# Side-chain swaps in a minibinder against a Neobacillus DUF1934 family protein

The starting design is a 63-residue minibinder that lays two helices, their adjoining loops and a short terminal strand against the largely β-stranded surface of a DUF1934 family protein from Neobacillus.

Target sequence: MSVPSVMPVKVQVKTSVFNGKTKETYQLAADGRYYNKGDAYFLQYEEVLEEDRIRTIVKVDGDSALILRSGSIKMRMPFLLNKKQRGSYETPAGMLETEATAKRIAHTYSQGVHSGSVEILYDLKVQGSRAGTYHLEIIFEEDMQ

Starting design: LIDLRTPEGIVAGAEQEIRESASDSGAGPVLDLSSEEARQRVIELTRPYLAAASANAEVTREN

A model of the two together, with the target as the first chain:
């Protein structure tokens, strides 16, 4: 097939943020889509809030990844395993420069149960200041309806 | 015109968004944060979005 099969999914996003001895965990659920094209895998999901609508695209390609968020915010965060990658986060007050150093980039997909995961562990700096260590864990499964 | 009702449209739409984000990244004025305290304050205020979540995310904190 020349065009990949796009699978509707239910997505659970969990990010743990480690900053000193403090750990904060952020969790949400969303609806999305998952597909493979070439060597890359794509997960898209939308957060629908009363005042905000944020679309997220996660691309994973071996030792690299990209998180793109758009809507009421605009964020572009590229990742390369063990390498610093510059990104941006546009806020109403102005643009923030980010620097992410990925320690782990992992993706799994099980055809038998039509489910999988994406994991990115990274150190983050914002405008040169440490923002913590972030552990992004996404679990997705086929949405039958 | 991209039709998001089809697999072709969904895939092409994502590729266009990725392509456009690369050309638009870093184009606007960088927010001038002159002190470490100011930078940490902004980090704290934006952390839900930096954590790939939104203001409606459930948050748990541990010491």
């Amino acid at each position: 097939m020349s065009v990949p099969s796009v699978m509707p999914v239910k997505v659970q996003v969990k990010t743990s943020v480690f900053n000193g001895k403090t750990k904060e965990t952020y969790q949400l659920a969303a609806d999305g889509r998952y597909y493979n094209k070439g060597d890359a895998y794509f997960l898209q999901y939308e957060e629908v809030l009363e005042e905000d609508r944020i679309r997220t695209i996660v691309k994973v390609d071996g030792d690299s990844a990209l998180i793109l968020r758009s809507g009421s915010i605009k964020m572009r965060m590229p990742f390369l395993l063990n390498k610093k990658q510059r990104g941006s986060y546009e806020t109403p007050a102005g643009m923030l420069e980010t620097e992410a150093t990925a320690k782990r980039i992992a993706h799994t997909y099980s055809q038998g149960v039509h489910s999988g995961s994406v994991e990115i562990l990274y150190d983050l700096k914002v405008q040169g200041s440490r923002a913590g260590t972030y552990h992004l864990e996404i679990i997705f499964e086929e949405d039958m309806q | 015109l991209i039709d998001l009702r089809t697999p072709e449209g969904i895939v092409a739409g994502a590729e266009q968004e990725i392509r456009e984000s690369a050309s638009d990244s870093g184009a606007g004025p960088v927010l001038d944060l002159s002190s470490e305290e100011a930078r940490q304050r902004v980090i704290e205020l934006t952390r839900p979005y930096l954590a790939a979540a939104s203001a409606n995310a459930e948050v748990t904190r541990e010491n």

Helix 1 lies along target residues including Y35, K37, F42 and L68, and the following loop pairs with the backbone of target M95. Helix 2 meets target Y26, Y89, L124 and V126, and the terminal strand pairs with target K23, T25 and Q27.

Every structure and binding outcome here comes from computation, with no experimental measurement behind it. Each variant is built on the best design so far, the incumbent, and compared with it. Swapped residues always belong to the binder.

## E8L + I18Q

In helix 1, E8 touches target V3, and I18 rests on target F42 and L66. The variant ranks worse and is dropped. Neither new residue holds a steady contact, and binder I10 also disengages. Polar glutamine probably suits the F42/L66 patch poorly, though either swap could be responsible.

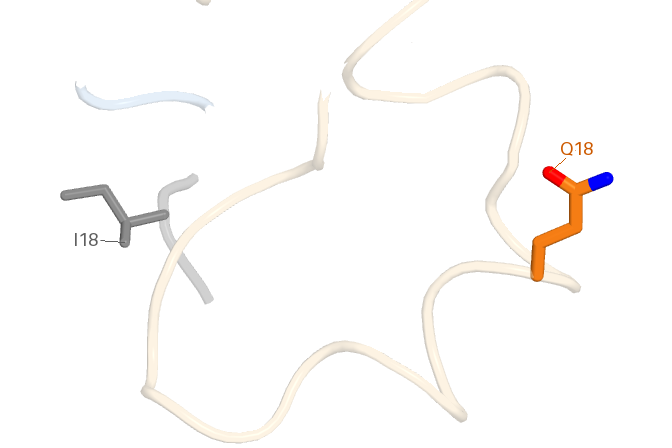
I18Q, with the old binder laid onto the new pose and no target residue near enough to draw; close-ups show old side chains in gray, new ones in orange and target residues in blue. In every panel, a dashed line is a polar contact in that particular model; the description keeps to bonds found in a majority of the models.

## P7S + E15L

P7 sits against target V6, while E15 forms a salt bridge with target K37. The pair is predicted to weaken binding and is not kept. S7 still touches V6, and L15 meets target K37 and F42, but that nonpolar contact may not repay the lost charge pairing.

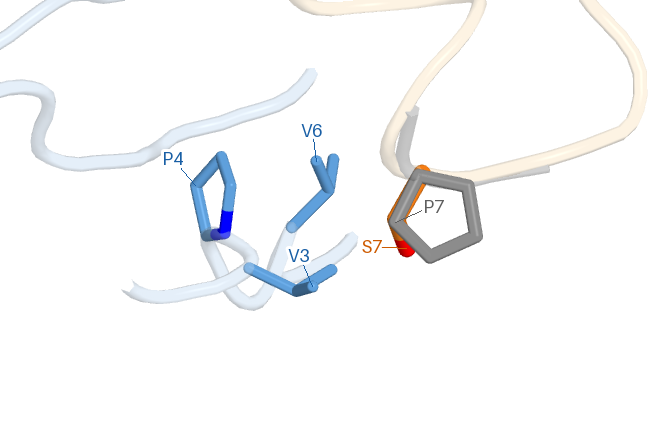
P7S beside target V3, P4 and V6.

## R39L + T46V

In helix 2, R39 touches target Q127 and hydrogen-bonds to S129, and T46 leans on target Y89. Predicted binding is about the same, so the incumbent stays. L39 keeps both neighbours without the hydrogen bond, and V46 adds target L96. Small gains and losses may cancel.

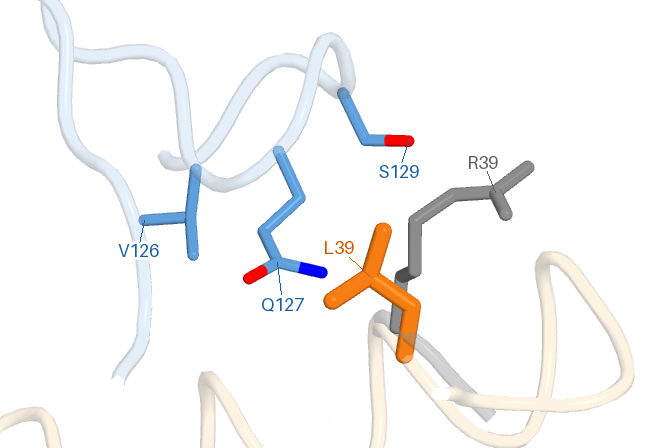
R39L with target V126, Q127 and S129.

## S25W + L50F

Loop residue S25 hydrogen-bonds to target S88, and L50 in helix 2 touches target L124. Together the swaps are predicted to strengthen binding greatly, and the variant becomes the incumbent.

W25 spreads across target L68, R69, S70, K74 and M75. F50 nestles among target M75, M77, Y89, T98, L124, V126 and Y134, a mostly hydrophobic pocket. Both rings plausibly cover surface the smaller residues cannot reach, but this variant does not separate their contributions.

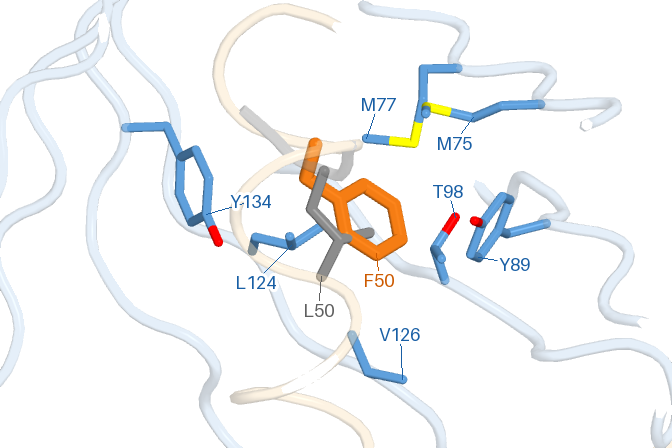
L50F among target M75, M77, Y89, T98, L124, V126 and Y134.

## V42A + T60L

V42 touches target L96, and the backbone of T60 pairs with target T25. The ranking hardly moves, and neither swap is adopted. A42 has no steady partner, while L60 pairs with target K23 instead. The V42 contact appears dispensable, and strand pairing evidently does not require threonine.

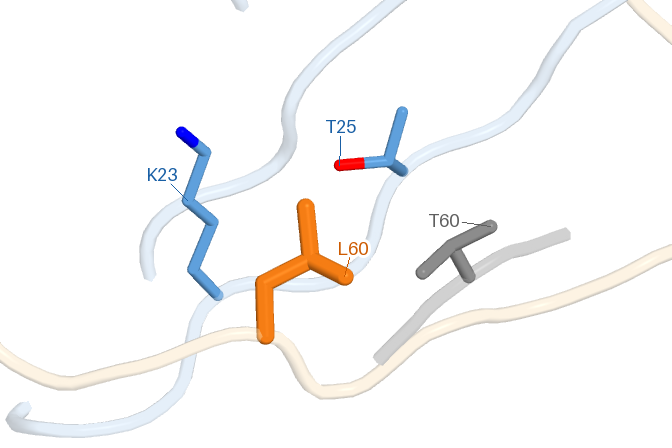
T60L near target K23 and T25, with the old binder laid onto the new pose.

## P7T + L31R

P7 touches target V6. L31 lies on target A93, G94 and L96, with backbone hydrogen bonds to M95 and Q127. This variant is predicted to impair binding severely and is discarded. T7 keeps V6 and adds target V3, whereas R31 holds no steady contact and binder W25 loses part of its footing. A charge on this nonpolar patch probably unseats the loop.

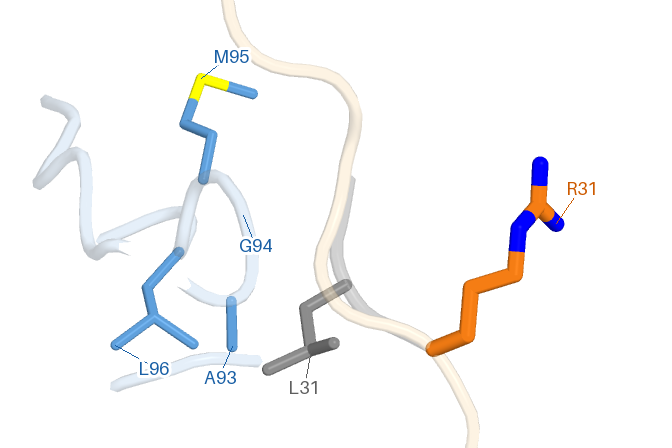
L31R with target A93, G94, M95 and L96.

## E17Q + L31W

E17 forms a salt bridge with target R55 and also meets I57 and S70; L31 covers target A93, G94 and L96. The swaps are predicted to be harmless, leaving the incumbent in place. Q17 gives up only the salt bridge, and W31 reproduces leucine's contacts, backbone bonds included. Hydrophobic character seems to matter more than exact size at position 31.

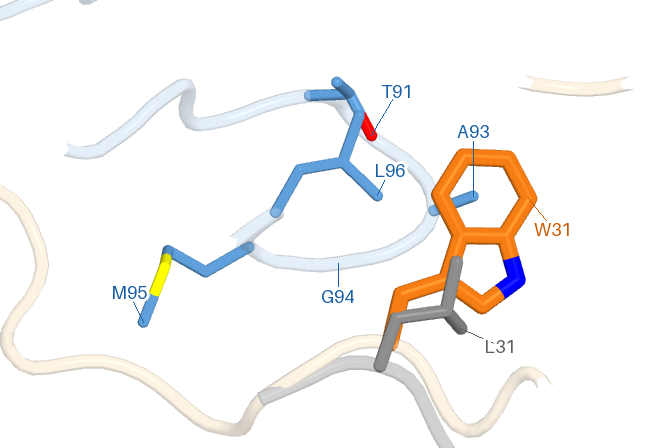
L31W with target T91, A93, G94, M95 and L96.

## I10V + F50L

I10 touches target V6 and R33, and F50 occupies the pocket around target Y89. The variant ranks about level and is not carried forward. L50 packs only against target Y89 and L124, with a backbone bond to Y122. V10 meets target R33 and Y35, and its backbone bonds to Q44. This hints that W25 supplies much of the earlier gain, although I10V could be masking a loss.

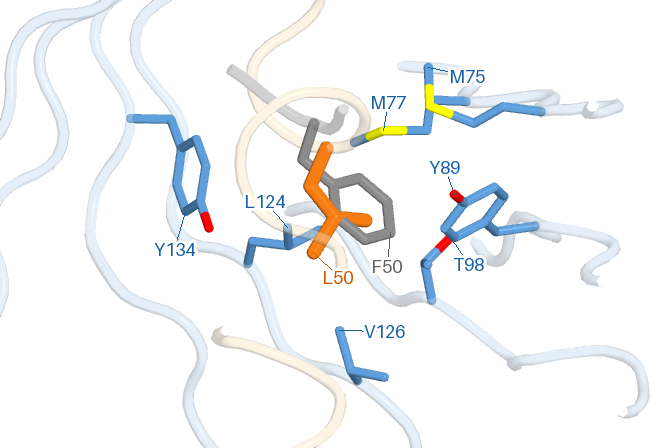
F50L among target M75, M77, Y89, T98, L124, V126 and Y134.

## Y49D + E62V

Y49 rests on target I73 and Y89, its backbone bonded to R69, while E62 pairs with the backbone of target K23. The combination is predicted to improve binding, so both swaps join W25 and F50 in the incumbent.

D49 retains tyrosine's contacts and adds a hydrogen bond to Y89, and V62 preserves the strand pairing. Binder A52 and A53 also gain contacts. An acidic side chain may suit the neighbourhood of the Y89 hydroxyl and positively charged R69, but neither swap is tested alone.

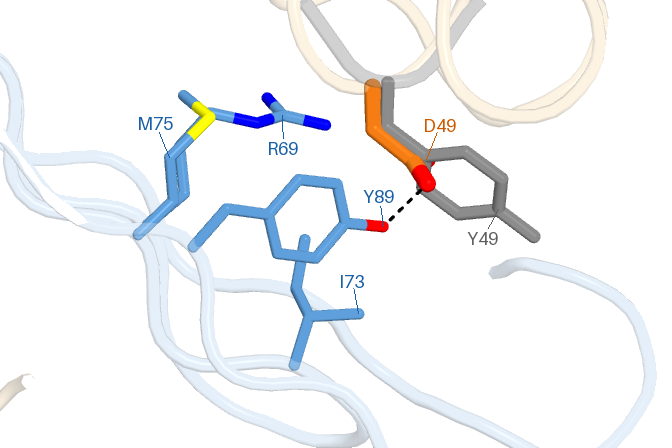
Y49D with target R69, I73, M75 and Y89.

## I43F + V59I

I43 sits against target V126, S129 and A131, and V59 against target Y26. Enlarging both is predicted to be harmful, and the incumbent stands. The new residues keep the same partners, yet binder E36 and R39 lose contacts around target S129. The phenyl ring may nudge that end of helix 2 away.

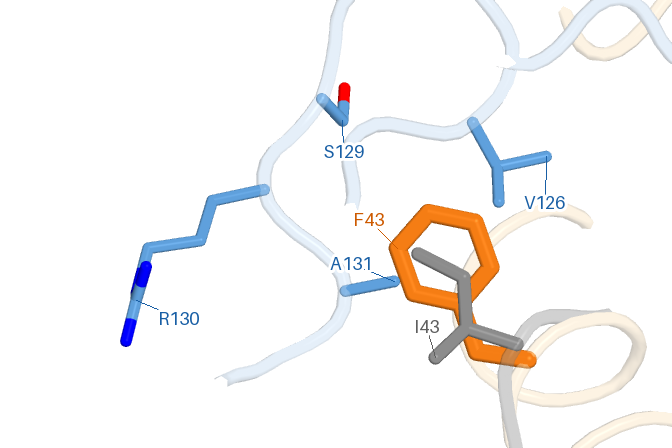
I43F with target V126, S129, R130 and A131.

## V30A + V42A

V30 touches target E97, and V42 touches target L96. Trimming both leaves predicted binding essentially unchanged, and the valines stay. A30 meets target M95 and E97, A42 only grazes L96, and binder P29 loses its backbone bond to M95. Neither valine looks essential.

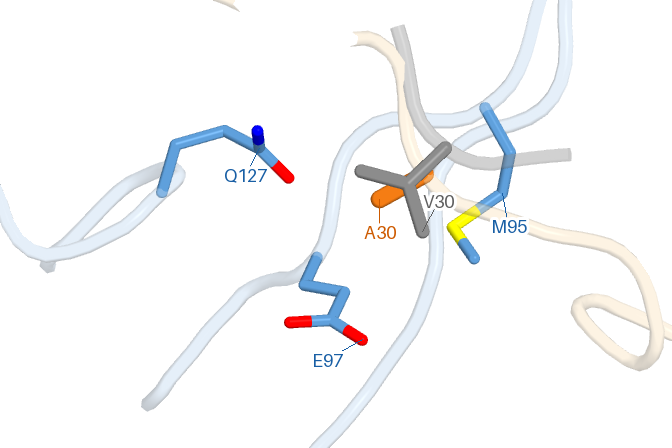
V30A with target M95, E97 and Q127.

## V11I + A51N

V11 contacts target P4, Y35 and K37. A51 tucks against target T15 and Y26, its backbone bonded to T15. The variant ranks far worse and is rejected. I11 keeps its partners and adds target V6, but N51 leaves its site, merely brushing target L49, and the binder shifts. The likely cause is too little room for asparagine.

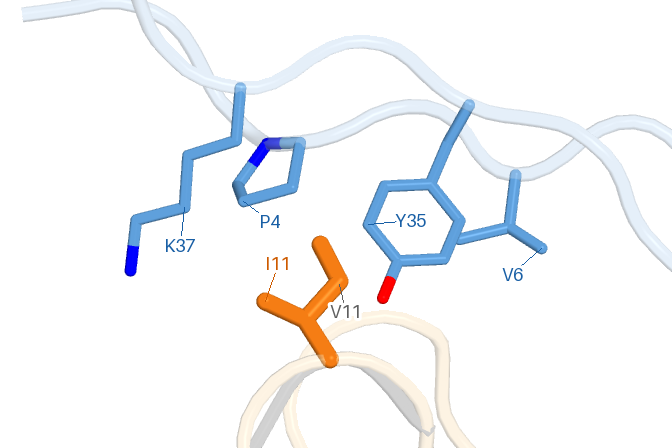
V11I with target P4, V6, Y35 and K37.

## W25F + F50L

W25 spans target L68 to S70 and K74 to R76, while F50 fills its hydrophobic pocket. These swaps are predicted to weaken binding sharply and are not kept. F25 reaches only target R76, and L50 packs only against target Y89. Since F50L is tolerated in an earlier variant that retains W25, losing tryptophan is the likelier cause, though the two reductions may compound.

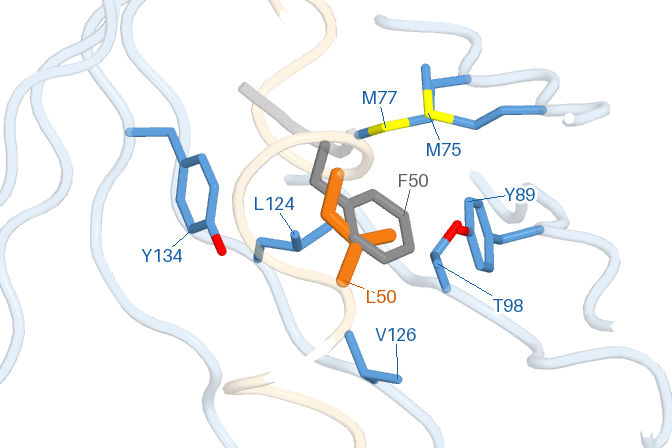
F50L with target M75, M77, Y89, T98, L124, V126 and Y134.

## A14H + A51Q

A14 lies at the edge of contact with target Y35, Q44 and I57, and A51 fits against target T15 and Y26. The result ranks far below the incumbent, which stays. H14 engages those same neighbours and hydrogen-bonds to Y35. Q51 remains in place but loses the backbone bond to T15, and binder I10, E17 and D49 shed contacts. Crowding at either alanine site could explain the drop.

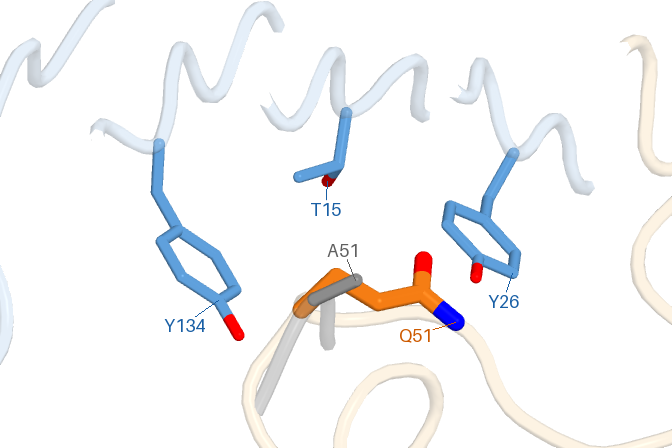
A51Q with target T15, Y26 and Y134.

## W25Y + A55P

W25 covers the patch around target S70 and M75. A55 lies along target E47, V48 and L49, with a backbone bond to E47. The pair is predicted to impair binding and is set aside. Y25 keeps target K74 to R76 but loses L68 to S70, and P55 retains only L49. Tyrosine's smaller ring and proline's lack of a backbone NH may both contribute.

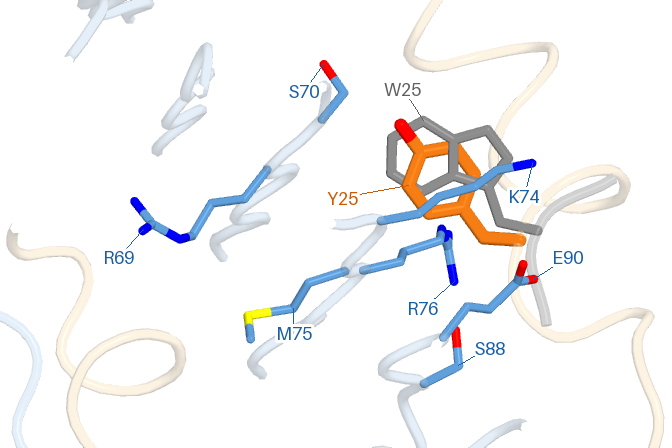
W25Y with target R69, S70, K74, M75, R76, S88 and E90.

## A51K + A57Q

A51 sits on target T15 and Y26, while A57 skims target Y26 and Q27. The swaps are predicted to be very harmful and are discarded. The binder moves, leaving K51 in glancing contact with target L49 and E50, and Q57 with target T25. As with asparagine and glutamine, a larger residue at position 51 probably fits poorly.

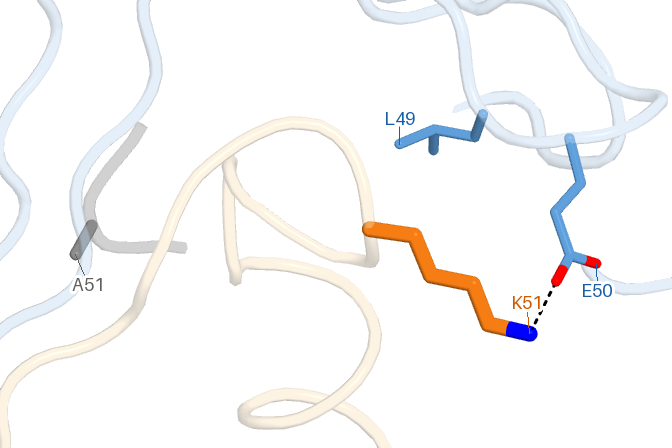
A51K near target L49 and E50, with the old binder laid onto the new pose.

## A27R + A57L

A27 scarcely reaches target E90, and A57 is similarly loose against target Y26 and Q27. The predicted effect is neutral, so the incumbent is retained. R27 bonds to E90 through its backbone, and L57 meets target L28. These added contacts bring no evident benefit, perhaps because both positions are peripheral.

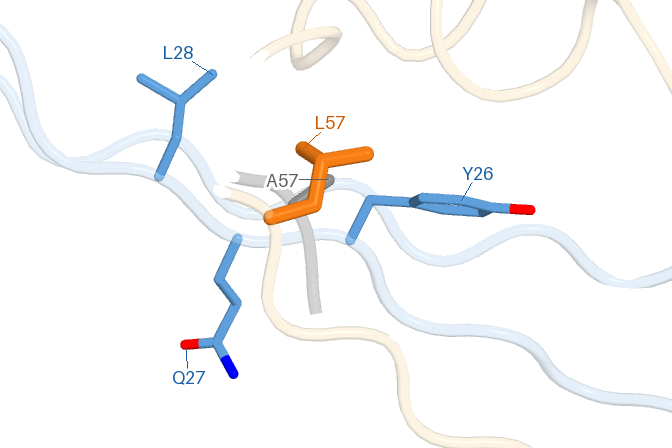
A57L with target Y26, Q27 and L28.

## The final design: S25W + Y49D + L50F + E62V

The best design overall ranks far better than the start, and its interface is predicted with confidence.

Final sequence: LIDLRTPEGIVAGAEQEIRESASDWGAGPVLDLSSEEARQRVIELTRPDFAAASANAEVTRVN

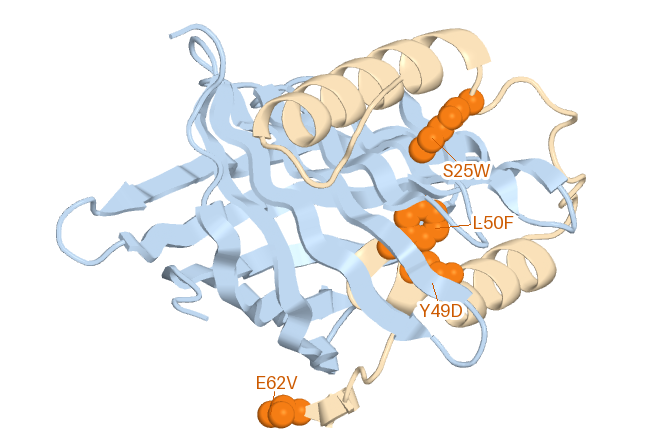
The final complex, with the target in pale blue, the binder in pale orange and side chains that differ from the start as orange spheres.

## What this target wants from a binder

The predictions favor tryptophan at binder position 25, broad enough to span target L68 to S70 and K74 to R76. They favor a hydrophobic residue at 31, either leucine or tryptophan, and alanine at 51 against target T15 and Y26. Phenylalanine at 50 fills its pocket more fully, although leucine is tolerated in a variant with W25. Aspartate at 49, beside target R69 and Y89, is favored in combination with valine at 62. Backbone pairing with target M95 and the K23 to T25 strand supports these side chains in the modelled complex, while binder positions 27, 30 and 42 appear permissive.

The predictions disfavor larger side chains at 51, arginine at 31 and smaller rings at 25. More tentatively, they argue against a polar residue at 18, extra bulk at 43, proline at 55 and loss of the salt bridge between binder E15 and target K37. Because every variant carries paired swaps, each single-position preference remains an inference.